User: Which surface of SirA, a response regulator from Gammaproteobacteria, does this antibody Fv cover?

Target: MPTFDKELDTSGLNCPMPVMKTKKMLQSLEAGQVLHLLATDVGTKSDIPALVNKTGDQIVETSEEGGKFHFYIRKAS

Starting Fv: VH: QVQLVQSGAEVKKPGASVKVSCKAFGYSIIDDFIHWVRQAPGQGLEWVGWILAVIGYTNYAQKFQGRVTMTRDTSISTAYMELSRLRSDDTAVYYCARQYSTTGYFDIWGQGTMVTVSS VL: DIQMTQSPSSVSASVGDRVTIACRASESVEEAVNWYQQRPGKAPQLLIYAADNLYSGVPSRFSGSGSGTDFTLTINSLQPEDFATYYCQQYYYSPDTFGGGTKLEIK

Computed backbone of the complex, before any changes:
């Protein structure tokens, strides 16, 4: 499991709320910091990759565990 | 000019299944959530679920889990909702509606499909 | 599930009146509330999104306000075409849920 600097739990939240909150959190991070995002909305499996592609940040790991989706996103320099 | 066009009205007996189609004209559904919402006669709106067209993932209201299946064929910009083991309280108009990506609102609705379940 | 309690269930009004419709969420949904108009025999149409944003092409006599749990739709100077049923919807939590509707009738 990767280390992370911040965690954002969007469990129970409906599209588009997880993506909107993730974008806001990423804007607050310093370059190189890692966000651990938890989500339950299956739409995040499409929306989060699309978001990071637009912002230039990097998904460094994903997993699915306990009905939750985990994303580890590194803020770009 | 963008519109969603649904298949025609259906009359079914209890225990049967119905499959309603929702075809997009003037755009591709690939980037959309297609929602299904029903309305029993004289009643309000009830959310049934959605399908995310690009990857085919679905989310169903718990009350329909196990009886509803949503699918799509992106090559013809069409979404489908199938409801099985029909009963009389499934009688309703079934709407499809577009949620464009990250907006959260339903800006384009189909005309509705009346499904009547009677013995 | 989030309950959206809509009031009143019906209202009678005259052309030119100001009408206000309320919607209360059972928990905070922030600004994630939309309003729809449904004319008899027609599909719903979007009026207001994200609590207070007027959808493109909707007349400016419609407005929305609220955040958290309490939301309102206001129609200023009611027109004949505004006699319809109005629904609020929250999209903050899954599943999406709608209010019970408010039928606006001509007096």
């Amino acid at each position: 499991m990767p280390t992370f600097d911040k965690e954002l739990d969007t469990s129970g939240l409906n599209c588009p709320m997880p993506v909107m909150k993730t974008k806001k959190m990423l804007q607050s991070l310093e370059a190189g910091q890692v966000l651990h995002l938890l989500a339950t909305d299956v739409g995040t499996k499409s929306d989060i990759p699309a978001l990071v592609n637009k912002t230039g940040d990097q998904i460094v790991e994903t997993s699915e565990e306990g009905g939750k989706f985990h994303f580890y996103i590194r803020k770009a320099s | 000019q963008v519109q969603l066009v649904q298949s025609g009205a259906e009359v079914k007996k209890p225990g049967a299944s119905v499959k309603v189609s929702c075809k997009a004209f003037g755009y591709s559904i690939i980037d959309d959530f297609i929602h299904w919402v029903r309305q029993a006669p004289g009643q309000g709106l009830e959310w049934v679920g959605w399908i995310l067209a690009v990857i085919g993932y679905t989310n169903y209201a718990q009350k329909f889990q196990g009886r509803v299946t949503m699918t799509r064929d992106t090559s013809i910009s069409t979404a489908y909702m199938e409801l099985s083991r029909l009963r009389s309280d499934d009688t309703a108009v079934y709407y499809c509606a577009r949620q464009y990506s990250t907006t959260g609102y339903f800006d384009i609705w189909g005309q509705g499909t009346m499904v009547t379940v009677s013995s | 599930d989030i309950q959206m309690t809509q009031s009143p269930s019906s209202v009678s009004a005259s052309v030119g009146d100001r009408v206000t419709i309320a919607c209360r969420a059972s928990e905070s949904v922030e600004e994630a509330v939309n309003w729809y108009q449904q004319r008899p025999g027609k599909a719903p149409q979007l009026l207001i999104y994200a609590a207070d944003n007027l959808y493109s092409g909707v007349p400016s006599r419609f407005s929305g306000s609220g955040s958290g749990t309490d939301f309102t739709l206001t129609i200023n100077s009611l027109q004949p075409e505004d006699f319809a049923t109005y629904y609020c919807q929250q999209y903050y939590y899954s599943p999406d849920t709608f209010g019970g509707g408010t039928k606006l009738e001509i007096k």

Reply: It covers a loop from G12 to P16, the helix carrying M17 to K21, and a mostly helical stretch from D41 to K54. Every structure and effect on binding described here is computed, not measured. Antibody residues are marked heavy or light, and are numbered sequentially along each chain. Each step edits the template, meaning the best design so far.

User: The first step is heavy S101G, in CDR-H3, where the serine has no lasting contact with SirA. What happens?

Reply: The rank is essentially unchanged, so the starting Fv remains the template. Glycine makes no stable contact either, which suggests the serine side chain contributes little.

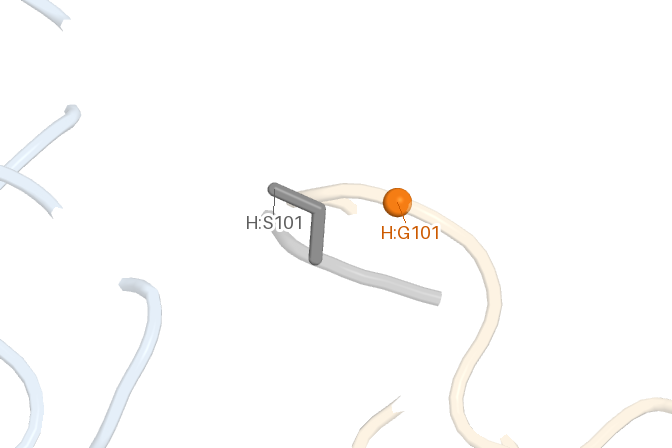
Heavy S101G is shown with the old residue gray and the new orange; target residues, blue in close-ups, are too distant to appear here. Throughout, dashed lines are the polar contacts of just the one model drawn; the text goes by what most predictions agree on, which may be fewer bonds.

User: Heavy F33, in CDR-H1, rests against target C15 and G43. What about F33Y?

Reply: It ranks better and becomes the template. The tyrosine lies against target C15 and D47 and hydrogen-bonds to D47. Its added hydroxyl probably gives that carboxylate a partner while the ring keeps packing.

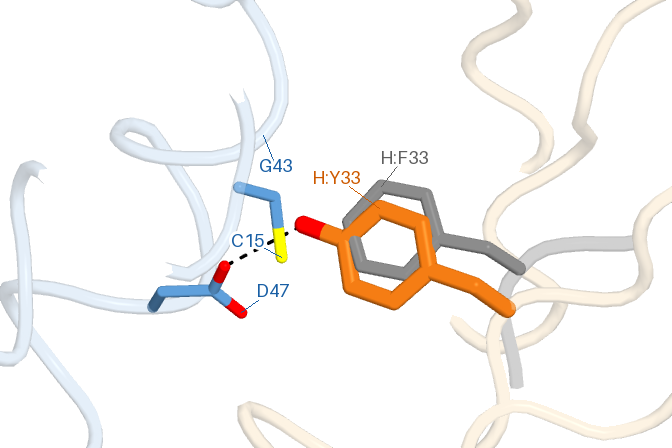
Heavy F33Y is shown with target C15, G43 and D47.

User: Heavy Y57, in CDR-H2, covers target V42 and K45. How does Y57T fare?

Reply: Predicted affinity decreases, so tyrosine stays. Threonine touches V42 but not K45, and heavy T102 loses target V19. The short side chain likely cannot span the surface the ring covers.

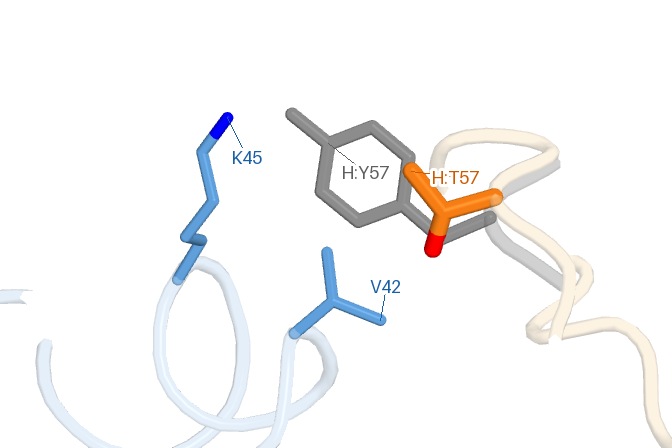
Heavy Y57T is shown with target V42 and K45.

User: And heavy Y33E, replacing the tyrosine that meets target C15 and D47?

Reply: It ranks far worse and is dropped. No reliable binding pose emerges, so the new contacts are unknown. Plausibly, the edit both removes ring packing and sets a negative charge against D47.

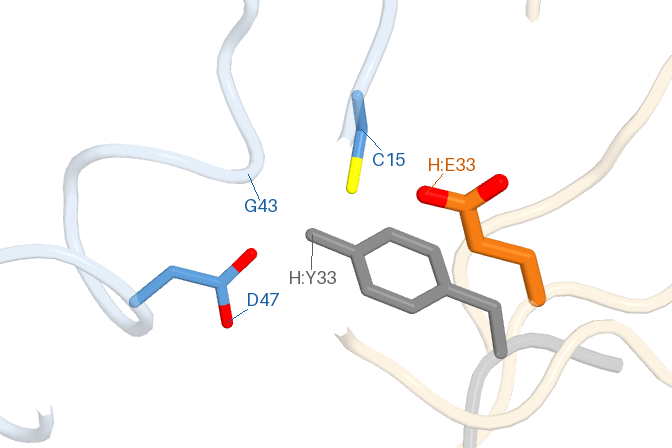
Heavy Y33E is shown with target C15, G43 and D47.

User: Next is heavy T103N/light A32V. The threonine grazes target P16, and the alanine grazes target M17.

Reply: The pair ranks worse, leaving the template as it is. Light V32 packs against M17 and light S94 gains a backbone hydrogen bond to target G12, but heavy N103 holds no contact. Packing is lost between heavy Y33 and target D47, heavy T102 and target V19, and light Y91 and M17. The extra bulk may displace neighbors, though neither edit can be blamed alone.

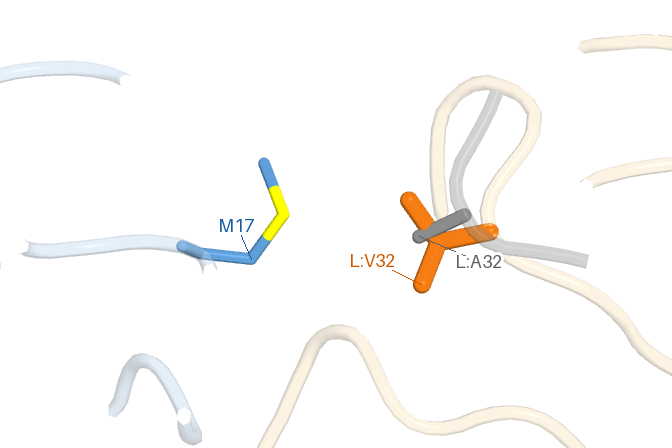
Light A32V is shown with target M17.

User: Heavy N59, in CDR-H2, only brushes target N14. What does N59G do?

Reply: Predicted affinity decreases, and asparagine is kept. Glycine makes no lasting contact, and heavy T102 slips off target V19. Those small changes explain little; added backbone flexibility is one possible cause.

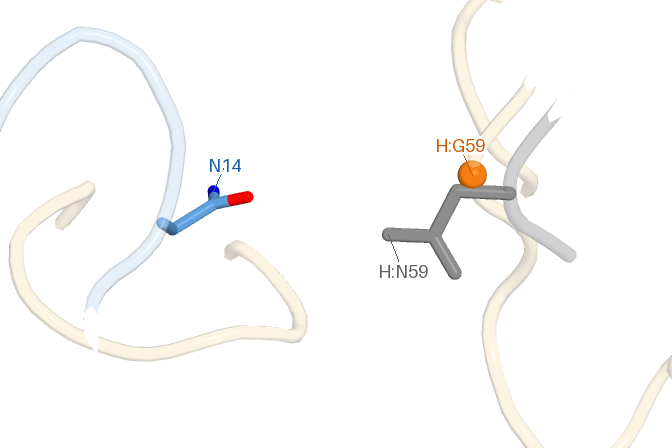
Heavy N59G is shown with target N14.

User: What about heavy G104Q, at a CDR-H3 glycine that just reaches target P16?

Reply: It ranks worse and is set aside, although glutamine meets target M20 and heavy W50 picks up target C15. The contacts do not account for this. Perhaps the loop needs glycine's small size or backbone freedom.

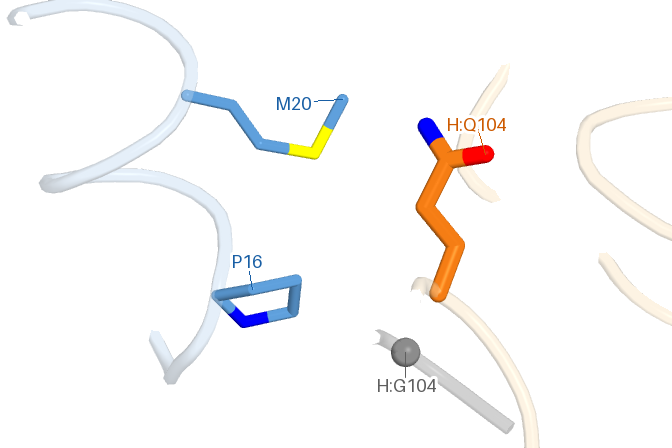
Heavy G104Q is shown with target P16 and M20.

User: Light S94, in CDR-L3, sits against target N14. How does S94D compare?

Reply: It ranks about level, so serine stays. Aspartate keeps the N14 contact and forms a backbone hydrogen bond with target G12. Serine makes that same bond in the starting Fv, so the new side chain seems to add little.

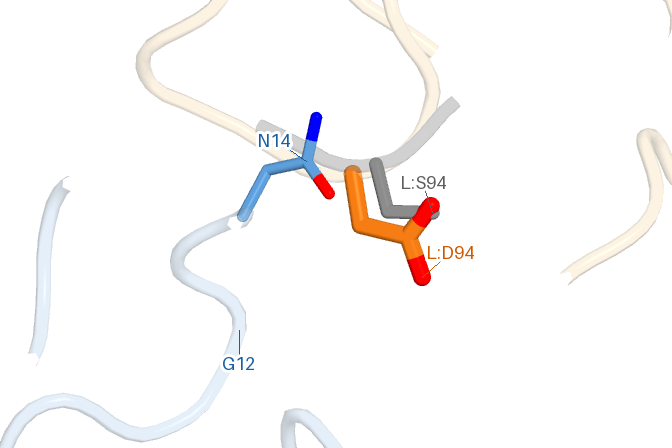
Light S94D is shown with target G12 and N14.

User: Heavy S101 still has no settled contact. What happens with S101W?

Reply: Predicted affinity increases greatly, and this is the new template. Tryptophan lies across target V19, D47, A50 and K54. Heavy W50 gains target C15 and light S94 regains its bond to target G12, while heavy T102 gives up V19. The broad indole probably bridges the two helices, a surface beyond the reach of serine or glycine.

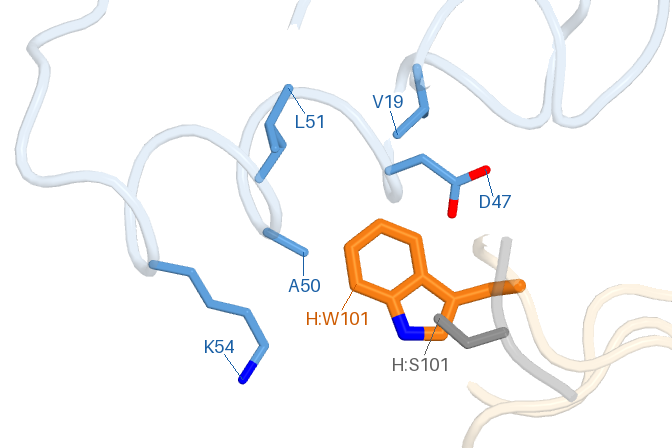
Heavy S101W is shown with target V19, D47, A50 and K54.

User: In CDR-H2, heavy W50 presses on target C15 and V42, and heavy V54 skims target S46. What of W50L/V54L?

Reply: That step ranks far worse and is discarded. Heavy L50 has no stable contact, heavy L54 still only skims S46, and light S94 loses its bond to target G12. Removing the large ring is the likelier cause, but the edits are not tested separately.

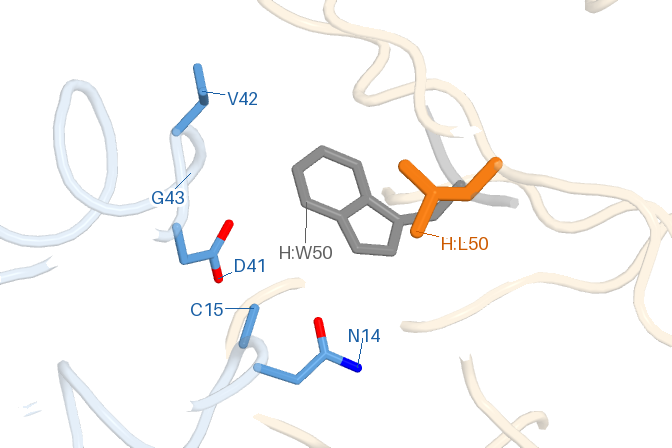
Heavy W50L is shown with target N14, C15, D41, V42 and G43.

User: Heavy L52 lightly touches target G43, S46 and D47, and heavy I55 brushes S46. How does L52R/I55A do?

Reply: It ranks better, and both edits enter the template. Heavy R52 forms a salt bridge with D47, heavy A55 still brushes S46, and heavy W101 extends to target L51. Charge pairing is a reasonable explanation, although the alanine's share is unknown.

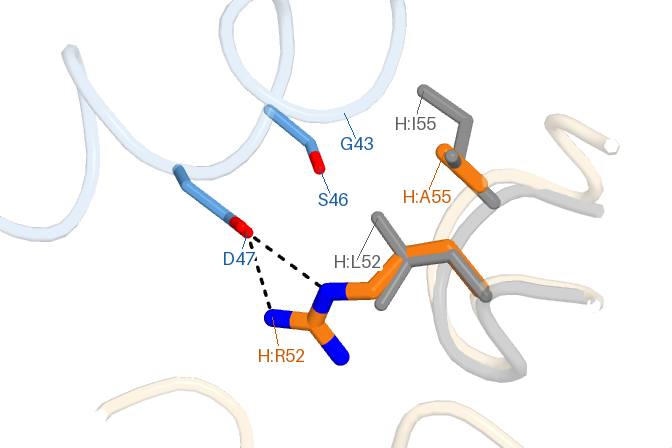
Heavy L52R/I55A is shown with target G43, S46 and D47.

User: Next is heavy S28N/light Y92K. The serine has no regular target contact. The tyrosine lies against target L13, M17 and K21, with a backbone hydrogen bond to N14.

Reply: Predicted affinity is about the same, and the template stands. Heavy N28 stays out of contact. Light K92 loses K21 but keeps the rest, probably because lysine's long hydrocarbon stem can replace some ring packing.

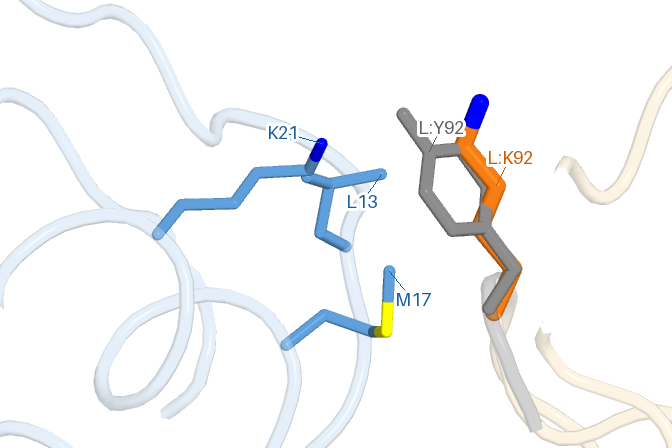
Light Y92K is shown with target L13, M17 and K21.

User: Heavy Y57 now covers target V42, K45 and S46, and light Y93 leans on target L13. What about heavy Y57D/light Y93N?

Reply: Predicted affinity decreases sharply, so both tyrosines remain. Heavy D57 loses contact, and light N93 only grazes target G12, L13 and N14. Heavy Y33 stops packing against target D47, heavy W50 leaves V42, and light Y92 loses its bond to N14, though heavy T102 and light Y91 gain target V19 and M20, respectively. Losing both rings seems to unsettle the interface. Heavy Y57T suggests that position bears part of the cost.

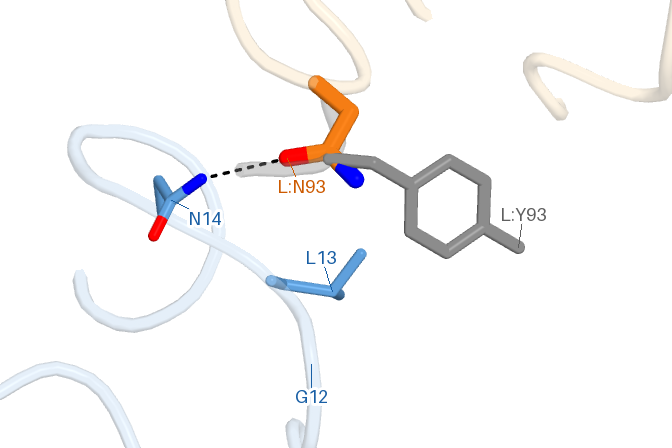
Light Y93N is shown with target G12, L13 and N14.

User: What does light Y92K do alone, given that tyrosine's contacts with target L13, N14, M17 and K21?

Reply: The rank hardly moves, and tyrosine is retained. Lysine again keeps L13, M17 and the backbone bond to N14 without K21, while light A32 settles against M17. The ring itself appears dispensable here.

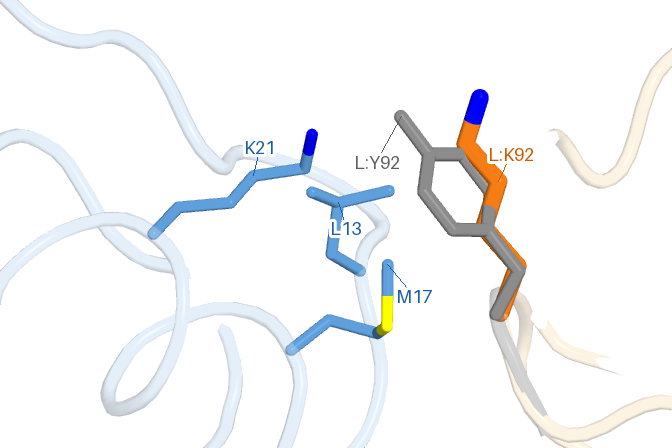
Light Y92K, as a single edit, is shown with target L13, M17 and K21.

User: Heavy W101 spans target V19, D47, A50, L51 and K54. How does W101V fare?

Reply: It ranks far worse, so tryptophan stays. Valine touches only D47. Together with serine and glycine, it suggests this position rewards reach and breadth, which a small hydrophobic group cannot supply.

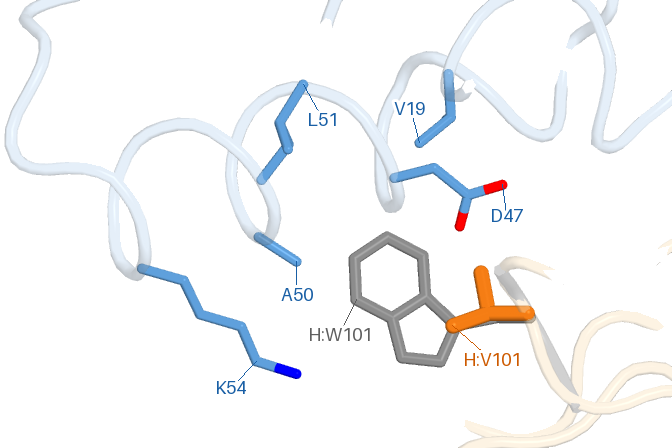
Heavy W101V is shown with target V19, D47, A50, L51 and K54.

User: Which design ranks best overall?

Reply: The template carrying heavy F33Y/L52R/I55A/S101W, with the light chain unchanged. It ranks far better than the start, and its interface is predicted with confidence.

Its sequence: VH: QVQLVQSGAEVKKPGASVKVSCKAFGYSIIDDYIHWVRQAPGQGLEWVGWIRAVAGYTNYAQKFQGRVTMTRDTSISTAYMELSRLRSDDTAVYYCARQYWTTGYFDIWGQGTMVTVSS VL: DIQMTQSPSSVSASVGDRVTIACRASESVEEAVNWYQQRPGKAPQLLIYAADNLYSGVPSRFSGSGSGTDFTLTINSLQPEDFATYYCQQYYYSPDTFGGGTKLEIK

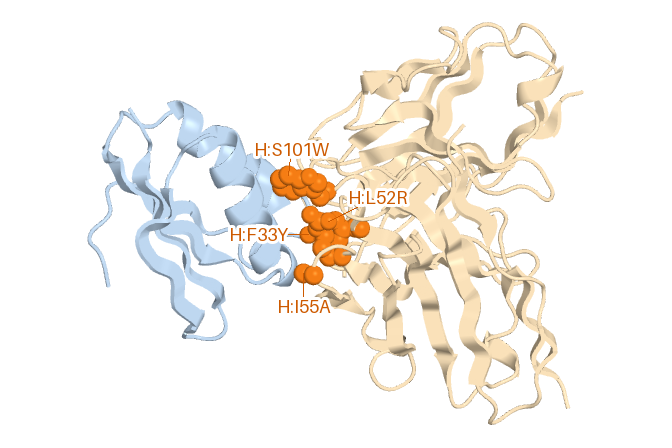
The whole complex shows SirA in pale blue and the Fv in pale orange, with the side chains of heavy F33Y/L52R/I55A/S101W as orange spheres.

User: What does this target want from a binder?

Reply: The predictions favor large aromatics over the helices: heavy W101 across target V19, A50, L51 and K54, heavy Y57 along V42 and K45, and probably heavy W50 against V42 and nearby C15. At target D47 they favor a hydrogen-bonding ring, heavy Y33, and apparently a positive partner, heavy R52, seen only alongside heavy A55.

On the light chain, Y91 to S94 cover the target loop and M17, D96 hydrogen-bonds to target N14, and E30 pairs with target K21. Lysine is tolerated at light 92 and aspartate at light 94.

The predictions disfavor shrinking the heavy-chain aromatics, placing an acid at heavy 33 beside target D47, putting glycine at heavy 59, and adding bulk near target P16 and M17, whether at heavy 104 or at heavy 103 and light 32 together.